Q: How does a small helical binder cover a patch where greasy leucines and isoleucines lie among serines and charged side chains? That is the problem posed by this STAS domain-containing protein.

Target: MNTTEPLTITVQHSAPGRVVLTLSGPCDFETVDDLRRAADGALARVPAPQCLTLDFTAVDACDSSGLSAMIWIKRCTDTDGVQLHLVGLNQHQRQVMVITGLDGYLADALTGPCQDHGEETAAATAT

Starting minibinder: SNISDKKEIIKIFRLIKDFLEIIKDDIIREADDDDDDEEIEQLLKIYNKAIKSYEEYQKILNND

The predicted pose of the binder on its target:
Amino acid sequence: MNTTEPLTITVQHSAPGRVVLTLSGPCDFETVDDLRRAADGALARVPAPQCLTLDFTAVDACDSSGLSAMIWIKRCTDTDGVQLHLVGLNQHQRQVMVITGLDGYLADALTGPCQDHGEETAAATAT
Amino acid sequence: SNISDKKEIIKIFRLIKDFLEIIKDDIIREADDDDDDEEIEQLLKIYNKAIKSYEEYQKILNND
Repeated sequence: MNTTEPLTITVQHSAPGRVVLTLSGPCDFETVDDLRRAADGALARVPAPQCLTLDFTAVDACDSSGLSAMIWIKRCTDTDGVQLHLVGLNQHQRQVMVITGLDGYLADALTGPCQDHGEETAAATAT
Repeated sequence: SNISDKKEIIKIFRLIKDFLEIIKDDIIREADDDDDDEEIEQLLKIYNKAIKSYEEYQKILNND
């Protein structure tokens, strides 16, 4: 299989209020619009999710365009009051995030758990 | 080898350069919105860190 494959995005609604985007392939200039569109679609659901998870386990490459998409998604989730969670980042991707300062900007998404809201917990109603 | 290491450093240097342009545009756009000081502050932290990283890699490439 060639490394020129497109980005494949699988959407999972594993629990009420929780959406997971499982990513496979490159996250770069050629593919980043697909990621933005999928995230926008997930956030546009009615009712909106409480948590959006991006699973990078099968993502090999992530360039500056991919990093830009992460910033954009973080701003969208902040605007909507949605928790953002990033999982599956490899060591190179984590290094790039430190080098660019995204580790600080995305700190909550990288270190904070996306709470499981499939149960009866009232976390979403704790205002 | 020195050549393999230098190619990797150049790749990271180029990534930082491209990223700096993106962040700069984001900061300008948020400043035009004129109402999210916390977001602008966070973007400035990203920019300042990326600039520092850019300078560090530039020094490595200049073999200093």

A: It must bury the greasy surface while leaving polar groups with partners or water. Here two binder helices face the site. All structures and outcomes are computed predictions, untested by experiment. Each design makes swaps in the current lead, the best binder so far.

Q: Does L15Y+F19N+S53L tighten or loosen the modelled complex?

A: It loosens the modelled complex greatly. In the starting binder, helix 1 sets L15 against target V96 and F19 among target L67, I71, T100 and L102, while S53 on helix 2 hydrogen-bonds to the target's I99 backbone. The variant has no reliable placement. Losing the aromatic ring plausibly hurts, but the swaps' effects cannot be separated.

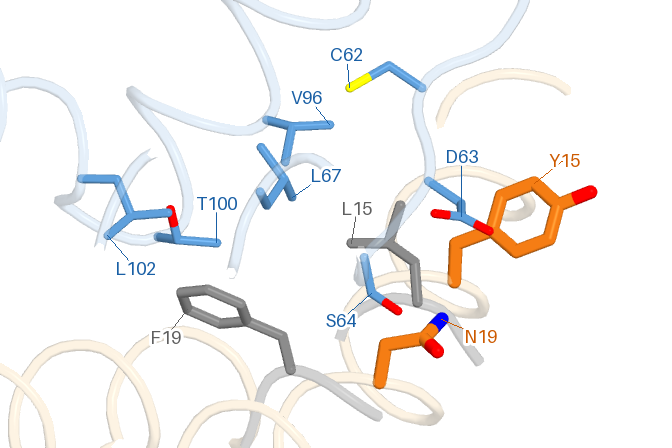
F19N and L15Y, with old side chains gray, new ones orange and target residues, including L67, V96 and L102, blue. Dashes in these pictures mark polar contacts in a single prediction; a bond that most other predictions lack is treated as absent in the text.

Q: Would you expect L15Y+F19L+I22Y to help engagement?

A: No, it is expected to hinder it severely, and no dependable binding arrangement emerges. Leucine keeps position 19 greasy but smaller, while tyrosines enlarge the side chains that met target V96 and S64. Underfilling, crowding or both could be responsible.

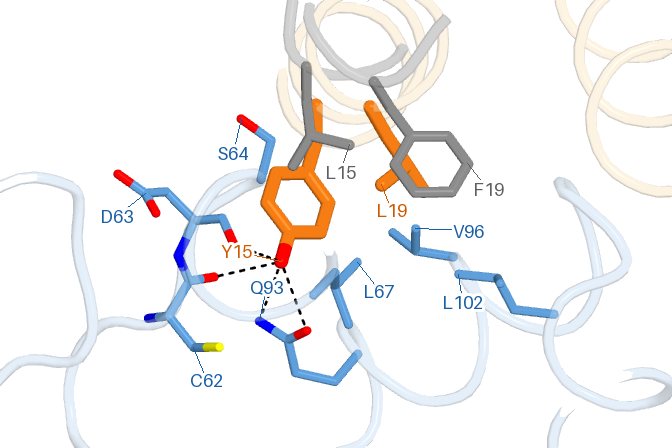
L15Y and F19L near target L67, V96 and L102.

Q: What's I46V likely to do to binding?

A: Likely enhance it, making this the current lead. On helix 2, valine rests against target L102 and Y105, as isoleucine did. One less carbon may fit more comfortably, though the unchanged partners don't explain the gain.

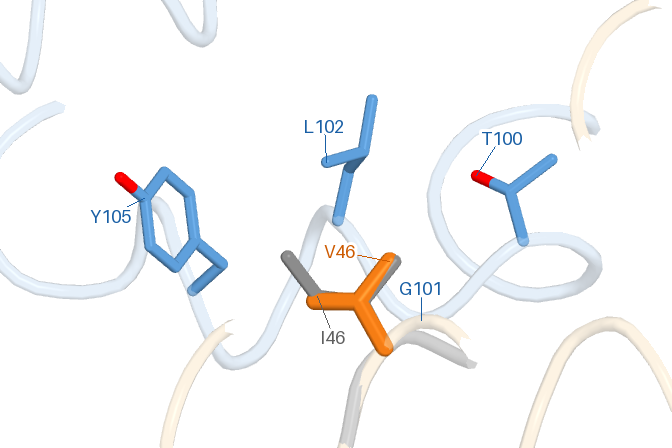
I46V beside target L102 and Y105.

Q: Is weaker binding predicted for E39D+L43I+A50Q?

A: Yes, much weaker binding is predicted. On helix 2, E39 hydrogen-bonds to target Y105, L43 leans on that same residue, and A50 grazes target I99 and T100. The variant cannot be placed reliably. A shorter acid, altered branching or a bulky glutamine could each disturb this face.

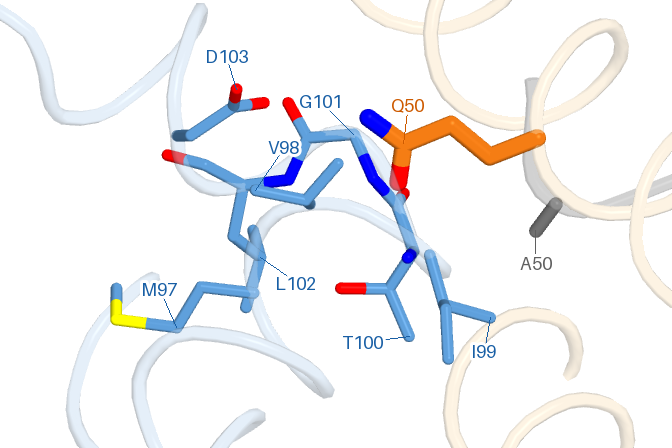
A50Q laid onto the earlier design's pose, near target I99, T100 and G101.

Q: In the model, does L43F tighten or loosen the complex?

A: It is predicted to loosen it sharply. Leucine's contact with target Y105 gives way to an uncertain placement of the whole binder. Phenylalanine is also hydrophobic, so its larger, rigid shape is probably the trouble.

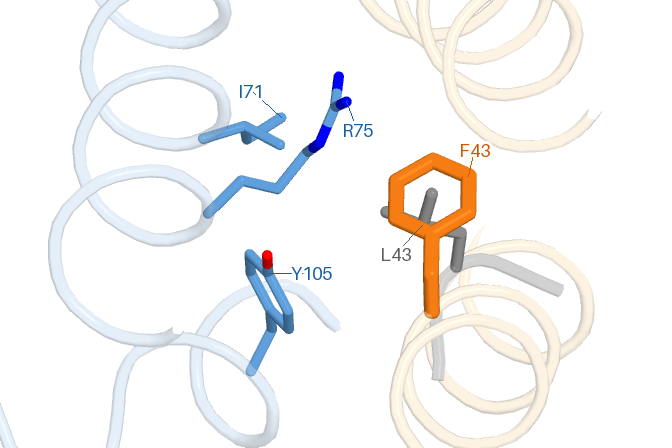
L43F near target I71, R75 and Y105.

Q: Should I22L+D26A+A50S help the binder engage?

A: Yes, it is predicted to help, and all three swaps carry forward. L22 keeps isoleucine's contacts with target S64 and S68, and A26 gives up a marginal touch on target I71 and R75. S50 adds a hydrogen bond to the target's T100 backbone, an appealing explanation, though not an isolated one.

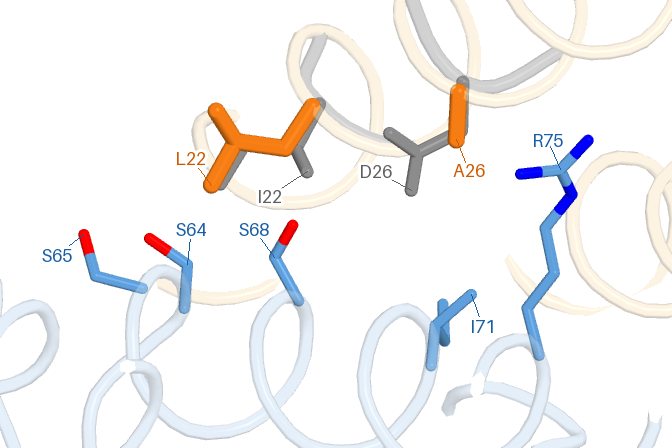
I22L and D26A near target S64, S68, I71 and R75.

Q: What's the likely effect of Y57K?

A: Predicted binding falls steeply. Y57, late in helix 2, lies against target I99, and with lysine no convincing complex forms. A flexible, charged chain presumably covers that greasy residue less well than a broad ring.

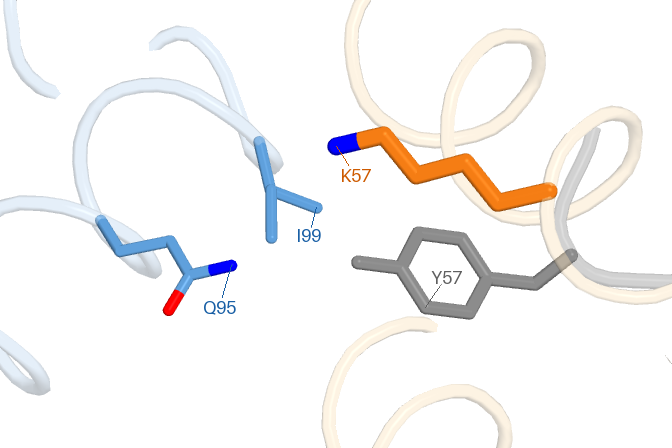
Y57K laid onto the earlier design's pose, beside target Q95 and I99.

Q: Is L43A expected to bind less well than the current lead?

A: Yes, far weaker binding is expected. Alanine removes most of the side chain that meets target Y105, and the binder's position becomes uncertain. Together with L43F, this suggests a narrow tolerance for size and shape.

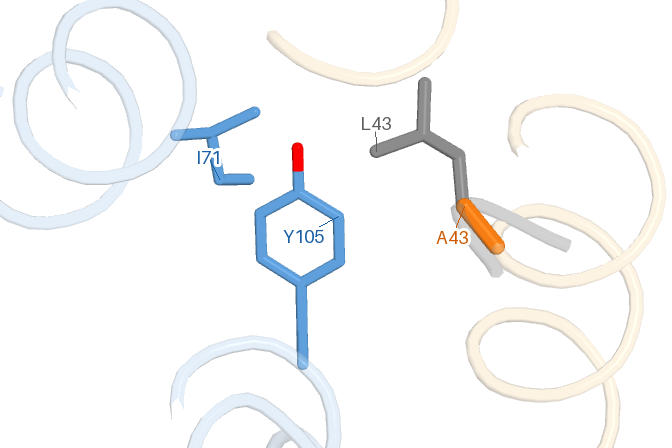
L43A laid onto the earlier design's pose, near target I71 and Y105.

Q: Does D33W+D35Q+S50T make the computed complex tighter or looser?

A: Much looser, in the model. T50 lacks serine's bond to target T100, the binder shifts, and its I16 leaves target I99. W33 finds no lasting partner, and loop position 35 loses its faint touch on target R75. Threonine's extra methyl may crowd a close approach, although the other swaps could contribute.

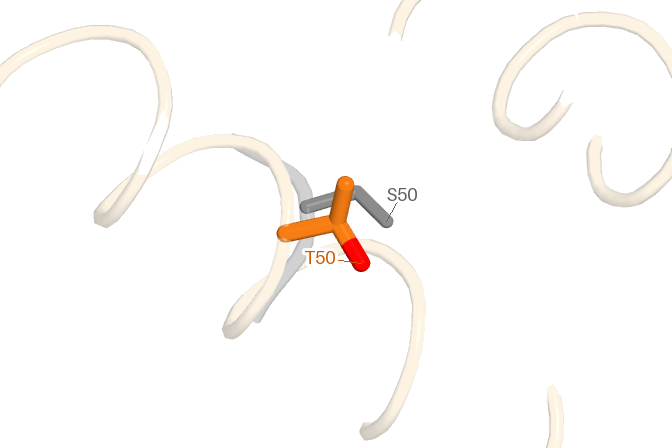
S50T with the old binder laid onto the new pose and no target residue close enough to draw.

Q: Would you expect D18N+R29E+A31L to help?

A: No, predicted engagement seems unaffected, so the current lead stays. Along helix 1, position 18 still skims target S64, E29 only brushes target R75, and position 31 stays out of contact. Little changes at the interface.

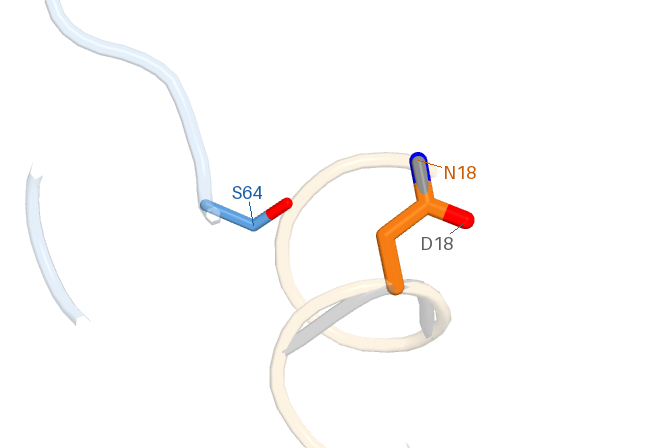
D18N beside target S64.

Q: What's D18H+L22N+D33H likely to do?

A: Likely very little, and it isn't kept. N22 hydrogen-bonds to target S68 but loses leucine's packing against target S64, perhaps an even trade at this polar edge. Neither histidine gains a substantial contact.

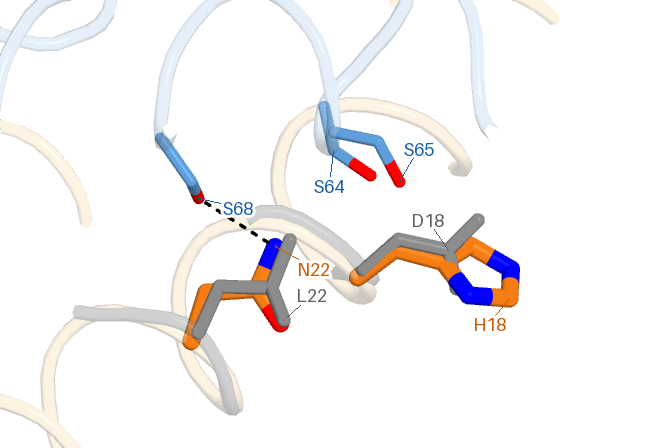
L22N and D18H near target S64, S65 and S68.

Q: Is weaker binding expected with I16L+R29E+D34K?

A: No, better binding is predicted, and this becomes the current lead. L16 preserves the contact with target I99. Farther along helix 1, two previously unengaged positions join in: E29 forms a salt bridge with target R75, and K34 rests on target T79. R29E appeared earlier without that bridge or a gain, so its value may depend on its companions.

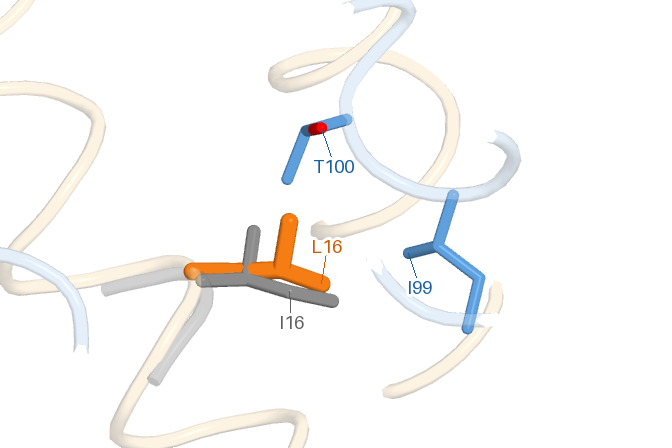
I16L beside target I99 and T100.

Q: Does I51E tighten or loosen things?

A: Neither; the modelled complex is about as tight, and the swap is dropped. Neither side chain at this helix 2 position holds a target contact, which probably explains the indifference.

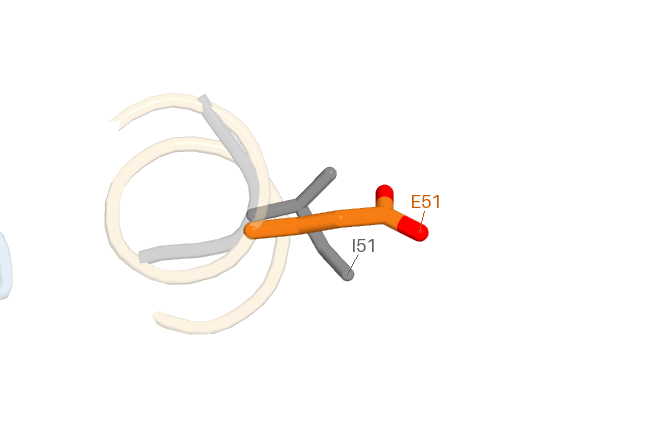
I51E, with no target residue near enough to show.

Q: Would you expect D32A+D33K+I51E to aid engagement?

A: No, it looks comparable in the prediction, leaving the current lead in place. Positions 32 and 51 remain unengaged, while K33 brings positive charge near target R75. Binder K34 and E39 lose their packing against target T79 and Y105, respectively. The contacts don't explain why this costs so little.

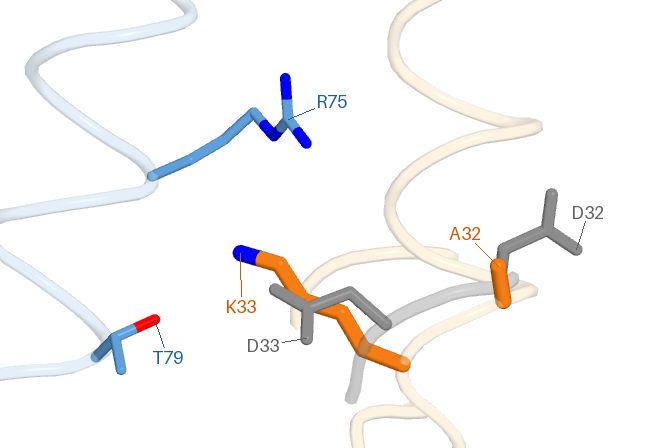
D33K and D32A near target R75 and T79.

Q: How is D18N+E21P+D64Q likely to affect binding?

A: Likely hardly at all, so it isn't adopted. N18 grazes target S64 as aspartate did, and binder F19 gains contact with that serine. Binder positions 21 and 64 stay off the interface. Proline often disrupts helices, but no net penalty shows here.

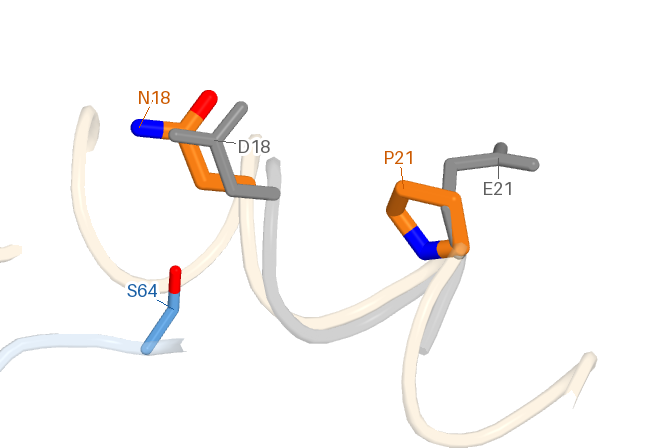
D18N and E21P with target S64.

Q: Would D18H+E30Y+D33W be expected to bind less well?

A: Yes, weaker binding is predicted. H18 gains a hydrogen bond to target S64, and both new rings lie against target R75. However, that arginine loses its salt bridges to binder E29 and E30, and binder K34 and E39 lose packing too. Aromatic contact seemingly cannot make up for those losses.

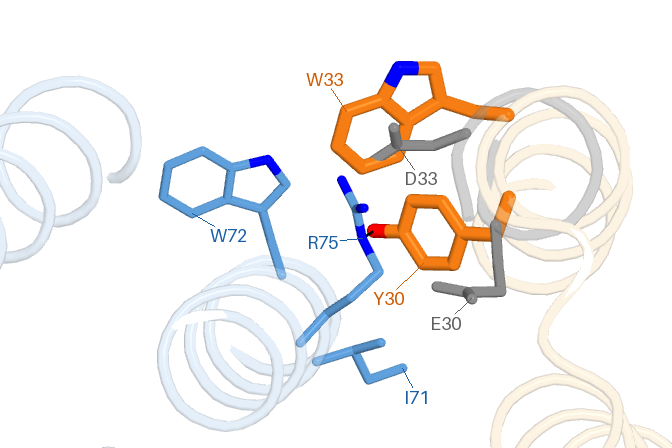
E30Y and D33W near target I71, W72 and R75.

Q: Which design comes out best overall?

A: The one combining I46V, I22L+D26A+A50S and I16L+R29E+D34K. It is predicted to bind far better than the start, with a confidently modelled interface.

Its sequence: SNISDKKEIIKIFRLLKDFLELIKDAIIEEADDKDDDEEIEQLLKVYNKSIKSYEEYQKILNND

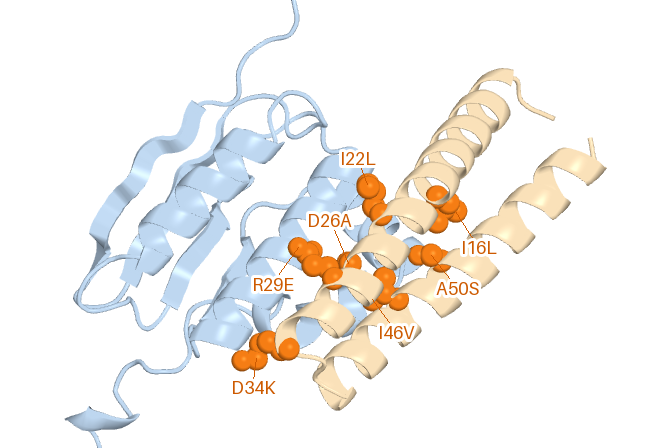
The final complex, with the target pale blue, the binder pale orange and side chains that differ from the start as orange spheres.

Q: What does this target want from a binder?

A: The predictions favor a closely fitted hydrophobic center. Binder F19 covers target L67, I71, T100 and L102, with binder L15 on target V96. Binder I12, L16 and aromatic Y57 surround target I99. Against target Y105, leucine suits position 43 and valine suits 46.

They also favor small hydrogen-bond donors, binder S50 and S53, facing the target's backbone at T100 and I99. At the rim, the best model pairs binder glutamates 29 and 30 with target R75 and sets binder K34 against target T79. These polar preferences come from combined swaps, so they are less certain.

The predictions argue most directly against phenylalanine or alanine at 43 and lysine at 57. More tentatively, they discourage removing the ring at 19, exceeding serine's size at 50, or trading the salt bridges to target R75 for aromatic bulk.